# Antibody variants against an AlpA family phage regulatory protein

Target, the AlpA family phage regulatory protein from Aeromonas: MPKNEARIDSHNLLPAEGYVRAKVLAPMLGIAVVTLWRWAAVGKLPPPVKLSERVTAWRAEDIRKWINAQGQAA

Starting antibody Fv, with VH and VL each numbered sequentially: VH: EVQLVQSGAEVKKPGSSVKVSCKASGYGSNLGNIHWVRQAPGQGLEWIGEINAVFDRTKYNQKFKDRATLTVDKSTSTAYMELSSLRSEDTAVYYCARDFLLRGFLAMLVWGQGTLVTVSS VL: DIQMTQSPSSVSASVGDRVTITCKASQSVGDELAWYQQKPGKSPKLLIYKIGNRASGVPSRFSDSGSGTDFTLTISSLQPEDFATYFCQQDAYREDTFGGGTKVEIK

Backbone model:
Amino acid sequence: MPKNEARIDSHNLLPAEGYVRAKVLAPMLGIAVVTLWRWAAVGKLPPPVKLSERVTAWRAEDIRKWINAQGQAA
Amino acid sequence: EVQLVQSGAEVKKPGSSVKVSCKASGYGSNLGNIHWVRQAPGQGLEWIGEINAVFDRTKYNQKFKDRATLTVDKSTSTAYMELSSLRSEDTAVYYCARDFLLRGFLAMLVWGQGTLVTVSS
Amino acid sequence: DIQMTQSPSSVSASVGDRVTITCKASQSVGDELAWYQQKPGKSPKLLIYKIGNRASGVPSRFSDSGSGTDFTLTISSLQPEDFATYFCQQDAYREDTFGGGTKVEIK
Repeated sequence: MPKNEARIDSHNLLPAEGYVRAKVLAPMLGIAVVTLWRWAAVGKLPPPVKLSERVTAWRAEDIRKWINAQGQAA
Repeated sequence: EVQLVQSGAEVKKPGSSVKVSCKASGYGSNLGNIHWVRQAPGQGLEWIGEINAVFDRTKYNQKFKDRATLTVDKSTSTAYMELSSLRSEDTAVYYCARDFLLRGFLAMLVWGQGTLVTVSS
Repeated sequence: DIQMTQSPSSVSASVGDRVTITCKASQSVGDELAWYQQKPGKSPKLLIYKIGNRASGVPSRFSDSGSGTDFTLTISSLQPEDFATYFCQQDAYREDTFGGGTKVEIK
């Protein structure tokens, strides 16, 4: 187990309400943006929301729920 | 500490079905994302599919999609794998495993103890 | 559908030997690869993930390398407790895929 891996604190890194875009979410999870989109496409993440024709983002509450449900190594 | 405890061994006849349970206890008594993996005697690991209990999504290995059914009971923190139309080549140990988010990676960190399913006439 | 090919299928080695196991993917998986150890009668155990990240409690004699399609797991000085079967696993695509396994036998 990577004991020195930083724990994700979703309460401090995500807005209480609203949406988080890939450019913010990917580094928070420690992955590249292209990996984030692949995770979404293959169902490893909560489904994103299409906010407009050109803007797709995640509900902050969905990401928080997902992080809390996954368990994180200490 | 997170643990996954599976149901006991089963002996089945060809053509029947088996339903293996996987109960989560300890940390995250919710299931998160549960994988099912089998191992025939003397052989490697074969991924059957996964079920995400948070978002109610399933994915199946195409080999099993017509015979395998993955479900969860959130009230008991138990995942189930049902395999129908059993054949002798389905004889294997069946494992459940739970994803954990490590920085930059989702890994099957916790595994159940395995359930031997023997299919014989 | 992505195929993961491990070699060798088995290896016999002495305590103290350096052991190298190879895993090849039929198409690029980037660094989305994990290694698992399985001892007889036991469940698989996560060993290394995302190239270079040892799981908790995994000794430093275990290391890995590679990217894209070609990957290696190295045990720098084989110990008696390392008798096991080792599997690579890709997690880059829709379906997870394991390699066929490499059995390491201690002479």

All structures and binding effects here are predicted by a model, and none is an experimental result.

## 1. VH Leu101 to His

What happens when histidine replaces VH Leu101 in CDR-H3?

The variant underperforms the starting sequence in silico. The leucine rests against target Ile8, Trp39, Trp66 and Gln70, whereas the histidine variant cannot be placed reliably. A polar ring probably suits this largely hydrophobic patch poorly. Leucine stays.

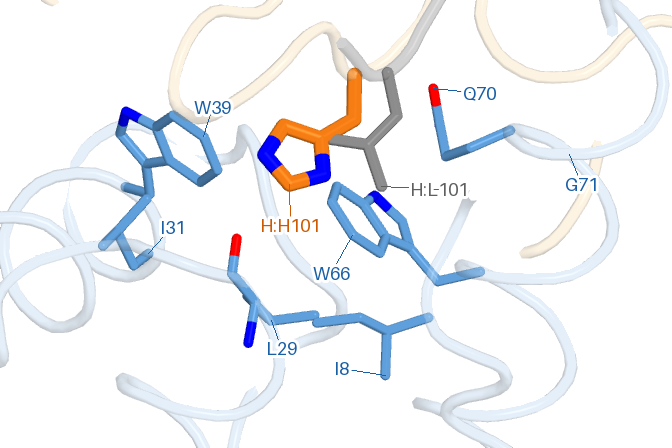
VH Leu101 to His, with the old side chain in gray, the new one in orange and target residues, including Ile8, Trp39 and Trp66, in blue. Here and below, any dashes link polar atoms that lie close in one sampled model; the description keeps to bonds found in a majority of the models.

## 2. VH Arg103 to Leu and VH Leu106 to Gly

How does CDR-H3 respond to changing VH Arg103 to Leu and VH Leu106 to Gly?

In silico, the pair underperforms the parent sequence and is dropped. VH Arg103 only grazes target Ala6, Leu29 and Gly30, while VH Leu106 lies against target Trp39, Lys44 and Trp66. The variant has no dependable bound structure. Trading the leucine's packing for a flexible glycine is the likelier cause, although the mutations are not separated.

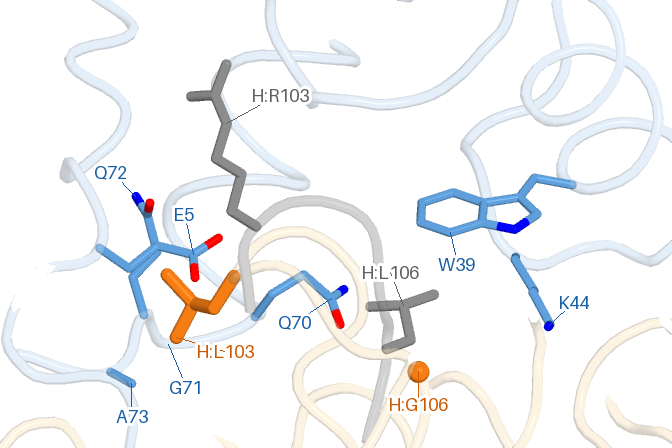
VH Arg103 to Leu and VH Leu106 to Gly, overlaid on the parent sequence's pose, with target residues including Trp39, Lys44 and Gln70.

## 3. VH Leu101 to Val

What does valine do in place of VH Leu101?

It underperforms in silico, so leucine is kept. The model finds no trustworthy arrangement for this complex. Valine is hydrophobic but shorter and branched near the backbone, so it may not reach target Trp39 and Trp66. Together with the histidine result, this suggests that both shape and hydrophobicity matter here.

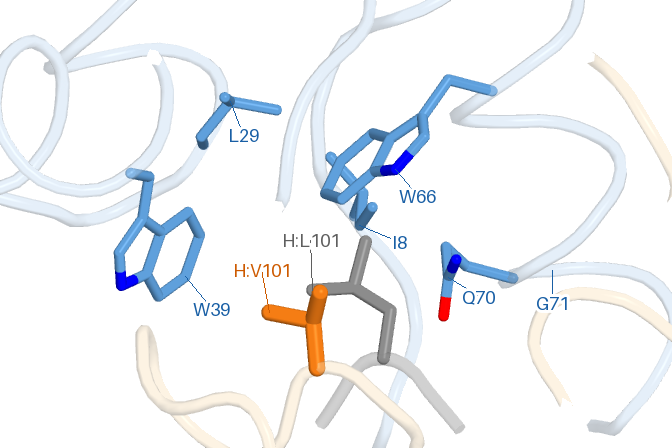
VH Leu101 to Val, with target residues including Ile8, Trp39, Trp66 and Gln70.

## 4. VH Asn52 to Met and VL Gly30 to Tyr

What follows from combining VH Asn52 to Met in CDR-H2 with VL Gly30 to Tyr in CDR-L1?

This variant outperforms the parent sequence in silico and replaces it. Neither original residue has a steady target contact. VH Met52 now brushes target Gly43, Lys44, Leu45 and Trp66, and VL Tyr30 leans on target Arg38, whose flat, charged end is a good partner for an aromatic ring.

Elsewhere, VH Asn33 gains a hydrogen bond to target Gln70 and VH Phe100 reaches target Gln72, while VL Ala92 loses its backbone hydrogen bond to target Arg38. This comparison alone cannot credit either mutation.

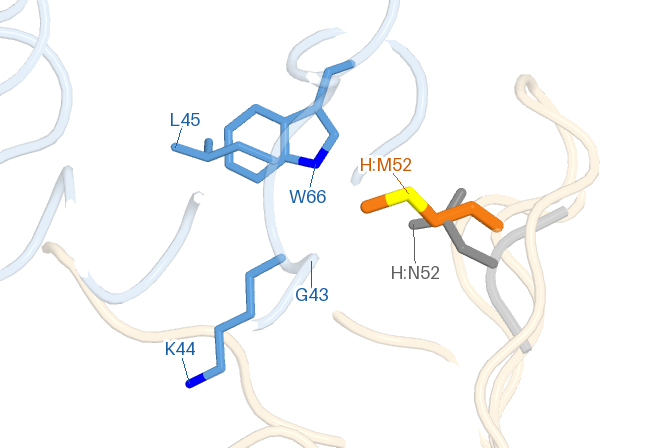
VH Asn52 to Met, with target Gly43, Lys44, Leu45 and Trp66.

## 5. VH Lys59 to Arg

Does changing VH Lys59 to Arg in CDR-H2 matter?

The two sequences perform about equally in silico, and lysine stays. Its hydrogen bond to the backbone of target Val42 gives way to arginine packing against target Gly43 and Lys44. VL Ala92 regains its bond to target Arg38, and VH Leu106 loses contact with target Gln70. These exchanges may simply cancel.

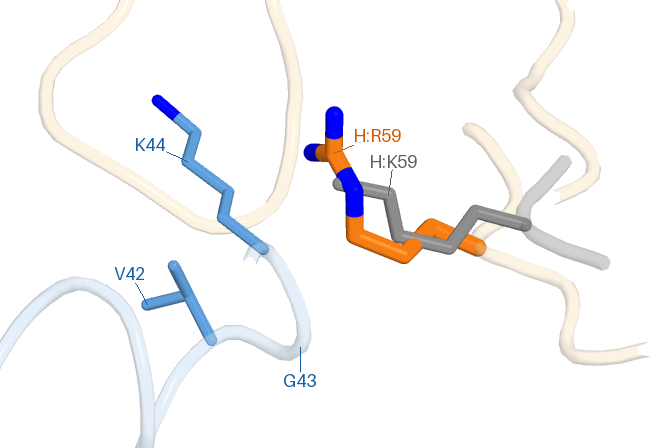
VH Lys59 to Arg, with target Val42, Gly43 and Lys44.

## 6. VH Met52 to Asp

How does the design fare when VH Met52 becomes Asp?

It roughly matches the parent sequence in silico, so methionine remains. Aspartate makes no lasting contact where methionine lightly touches the target around Lys44. VH Lys59 picks up target Gly43, and VH Asn33 loses its bond to target Gln70. Tolerance of such different side chains suggests that this position contributes little.

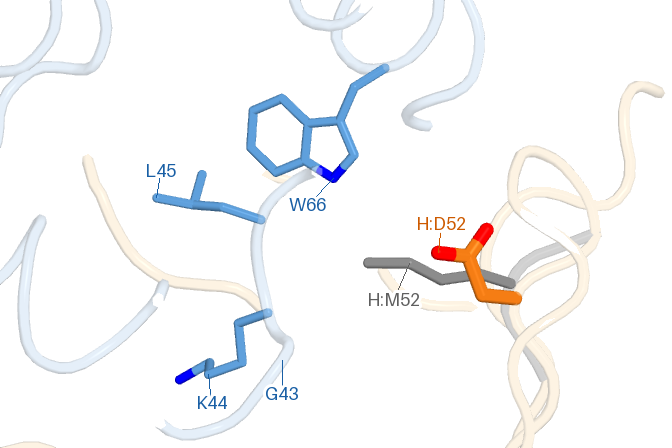
VH Met52 to Asp, with target Gly43, Lys44, Leu45 and Trp66.

## 7. VH Lys59 to Tyr and VL Arg94 to Phe

What is the effect of VH Lys59 to Tyr together with VL Arg94 to Phe in CDR-L3?

The variant underperforms by a wide margin in silico and is discarded. In the parent sequence, VH Lys59 hydrogen-bonds to the backbone of target Val42, while VL Arg94 bonds to the backbone of target Ala41 and rests on target Val42. The variant's placement is too uncertain to assign contacts. Flexible hydrogen-bond donors plausibly suit this helix end better than bulky rings, but either mutation could be responsible.

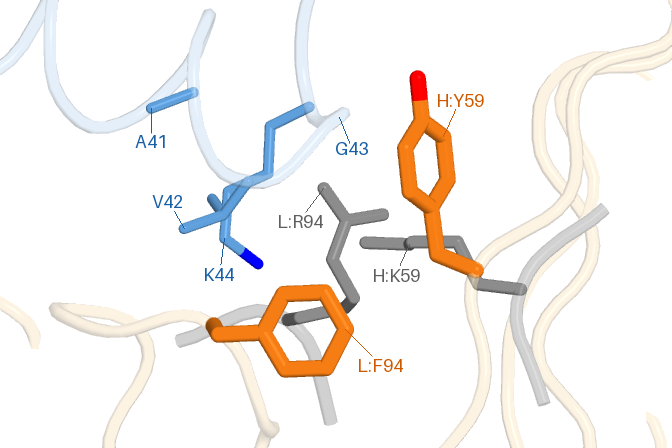
VH Lys59 to Tyr and VL Arg94 to Phe, with target Ala41, Val42, Gly43 and Lys44.

## 8. VL Asp91 to Trp

What happens when VL Asp91 in CDR-L3 becomes Trp?

Performance in silico is essentially unchanged, and the parent sequence stands. Tryptophan gives up aspartate's salt bridge and packing with target Lys44, keeps the backbone hydrogen bond to it, and meets target Trp39.

Among other shifts, VL Glu32 also gains target Trp39, but VH Leu106 loses target Trp66 and Gln70, and VH Lys59 approaches the like charge of target Lys44. The salt bridge appears to be replaceable.

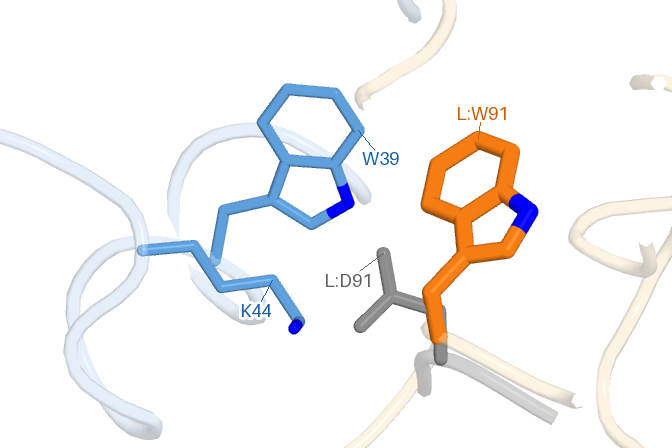
VL Asp91 to Trp, with target Trp39 and Lys44.

## 9. VL Tyr30 to Gly

What does returning VL Tyr30 to Gly do?

The reversion underperforms in silico, so tyrosine is retained. Glycine loses the packing against target Arg38, and the restored backbone bond from VL Ala92 to that arginine apparently does not compensate. Because VH Met52 is still present, this variant isolates the tyrosine as a contributor to the gain in variant 4.

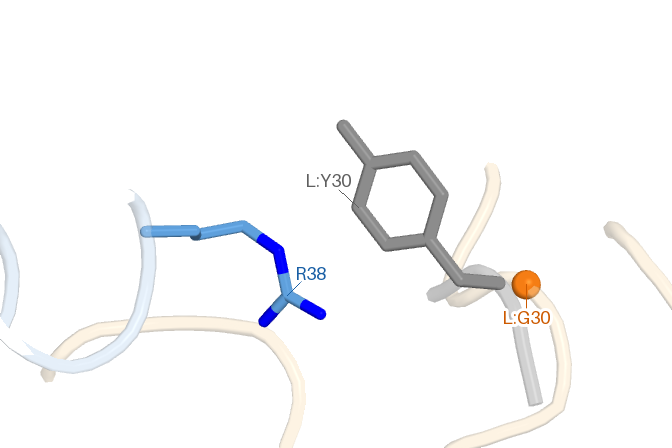
VL Tyr30 to Gly, with target Arg38.

## 10. VL Asp91 to Ser

How does serine compare with aspartate at VL position 91?

Serine outperforms it in silico and enters the parent sequence. The backbone hydrogen bond to target Lys44 persists, while another hydrogen bond replaces the salt bridge and packing. A small neutral group may be cheaper to shield from water than a carboxylate. Tryptophan also removes the charge, but its bulk may offset that benefit.

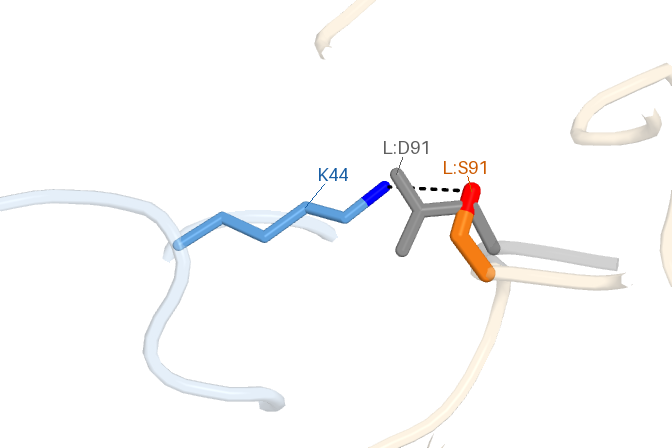
VL Asp91 to Ser, with target Lys44.

## 11. VH Asn33 to Leu and VH Phe100 to Arg

What results from VH Asn33 to Leu in CDR-H1 plus VH Phe100 to Arg in CDR-H3?

In silico, the combination greatly underperforms the parent sequence, and neither mutation is kept. Asparagine's hydrogen bond to target Gln70 becomes a faint leucine contact with target Ala69 and Gln70. Phenylalanine covers target Gly71 and Gln72, but arginine retains only the former. Losing a polar partner and an aromatic surface could both hurt, and their shares are unknown.

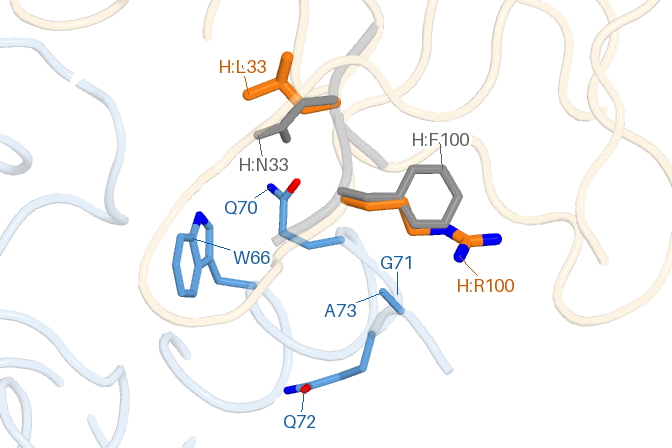
VH Phe100 to Arg and VH Asn33 to Leu, with target residues including Gln70, Gly71 and Gln72.

## 12. VH Asp99 to Thr and VH Arg103 to Met

How do VH Asp99 to Thr and VH Arg103 to Met, both in CDR-H3, affect the design?

The variant outperforms in silico and becomes the parent sequence. The contacts do not explain why. VH position 99 only skims target Gln70 before and after, and VH position 103 has no steady partner in either sequence. The variant even loses the contacts of VH Asn33 and VH Leu106 with target Gln70, along with one hydrogen bond from VL Ser91 to target Lys44. Neither mutation can be credited alone.

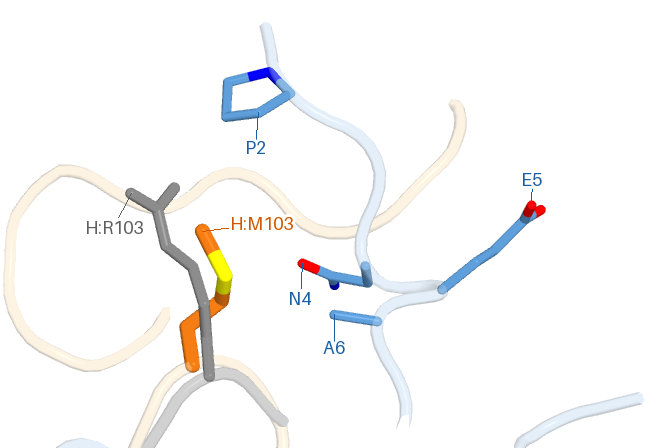
VH Arg103 to Met, with target Pro2, Asn4, Glu5 and Ala6.

## 13. VH Gly32 to Ala and VH Thr99 to Ile

What comes of pairing VH Gly32 to Ala in CDR-H1 with VH Thr99 to Ile?

The result is a near tie in silico, leaving the parent sequence in place. Alanine, like glycine, just brushes target Ala69, while isoleucine forms a backbone-to-backbone hydrogen bond with target Gly71. VH Asn33 gains bonds to target Ala69 and Gln70 as VH Arg98 loses its own to both. VH Phe55 adds target Lys65, but VH Leu101 loses target Trp39. The contacts seem to be redistributed without net benefit.

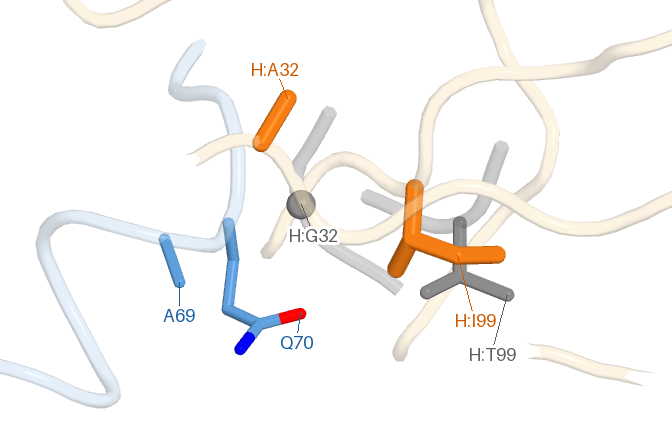
VH Thr99 to Ile and VH Gly32 to Ala, with target Ala69 and Gln70.

## 14. VH Phe100 to Met and VL Tyr30 to Ile

What happens when VH Phe100 becomes Met and VL Tyr30 becomes Ile?

This pair underperforms in silico and is set aside. Methionine keeps target Gly71 and Gln72 but misses target Ala73, which phenylalanine covers in the parent sequence. Isoleucine still meets target Arg38. VL Glu32 loses a salt bridge to target Lys44, although VH gains contacts with target Leu29 and Gln70. Flat rings may fit these sites better, but the two effects are not separated.

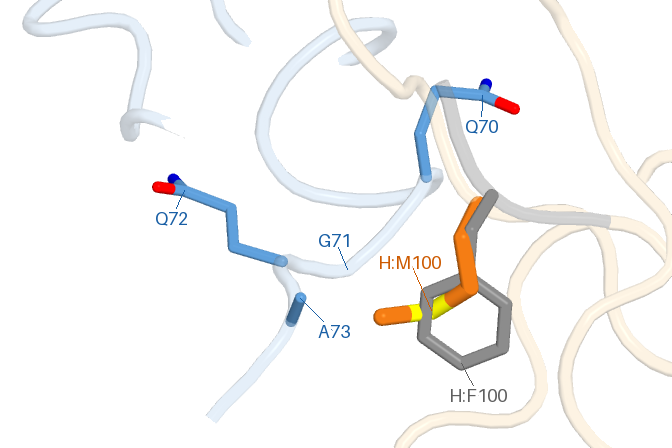
VH Phe100 to Met, with target Gln70, Gly71, Gln72 and Ala73.

## 15. VH Leu109 to Asn and VL Lys50 to Leu

How does the design respond to VH Leu109 to Asn in CDR-H3 with VL Lys50 to Leu in CDR-L2?

It underperforms heavily in silico, and the parent sequence is retained. VH Leu109 lightly touches target Ala73, and VL Lys50 grazes target Gly30 and Ile31, whereas neither replacement holds a contact. VL Arg94 also loses its packing against target Val42, while VL Ala92 regains its bond to target Arg38. These modest changes hardly explain so large a drop, which might reflect altered support for the antibody's loops.

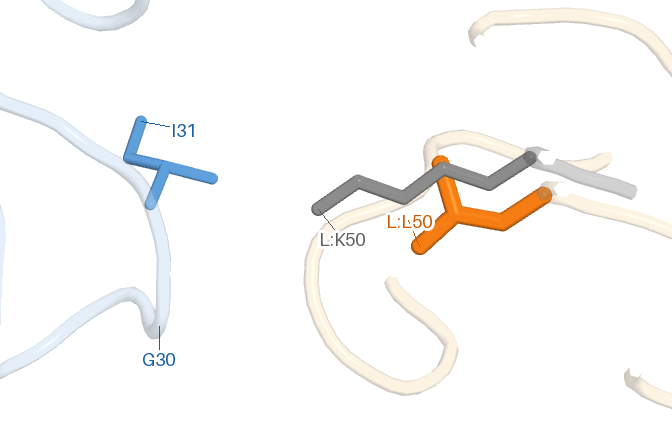
VL Lys50 to Leu, with target Gly30 and Ile31.

## What this target wants from a binder

The best design overall is variant 12: VH: EVQLVQSGAEVKKPGSSVKVSCKASGYGSNLGNIHWVRQAPGQGLEWIGEIMAVFDRTKYNQKFKDRATLTVDKSTSTAYMELSSLRSEDTAVYYCARTFLLMGFLAMLVWGQGTLVTVSS VL: DIQMTQSPSSVSASVGDRVTITCKASQSVYDELAWYQQKPGKSPKLLIYKIGNRASGVPSRFSDSGSGTDFTLTISSLQPEDFATYFCQQSAYREDTFGGGTKVEIK

It carries VH Met52, Thr99 and Met103 with VL Tyr30 and Ser91. It far outperforms the starting sequence in silico, and its interface is predicted with moderate confidence.

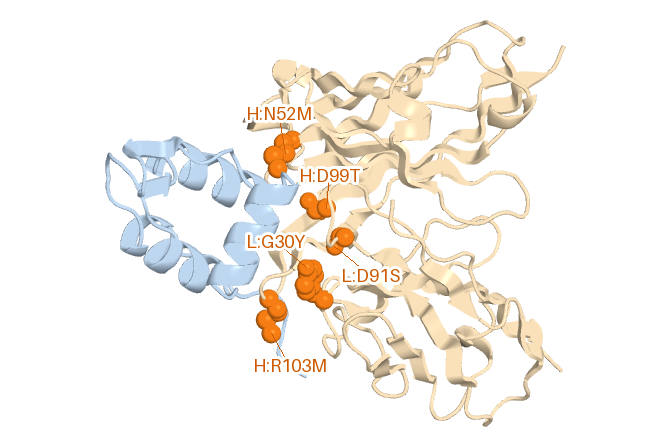
The whole final complex, with the target in pale blue, the binder in pale orange and side chains that differ from the start as orange spheres.

The predictions favor a hydrophobic center, with leucines at VH 101 and 106 against target Trp39 and Trp66. Beside them, VH Val54 meets target Lys65 and Ala69, and VH Phe55 meets target Pro46, Asp62 and Trp66. Tyrosine is favored at VL 30 against target Arg38, as is, less certainly, phenylalanine at VH 100 along target Gly71 to Ala73.

Around this center, the favored design uses long basic side chains to hydrogen-bond to the target backbone: VH Arg57, Lys59 and Arg98, and VL Arg94. Near target Lys44, the predictions prefer a small, neutral serine at VL 91, with VL Glu32 supplying a salt bridge. They also favor the uncharged pair VH Thr99 and Met103, while VH 52 accepts methionine or aspartate.

The predictions argue against histidine or valine at VH 101 and glycine at VL 30. On the evidence of paired mutations only, they also discourage glycine at VH 106, aromatic rings at VH 59 and VL 94, VH Leu33 with VH Arg100, VH Met100 with VL Ile30, and VH Asn109 with VL Leu50.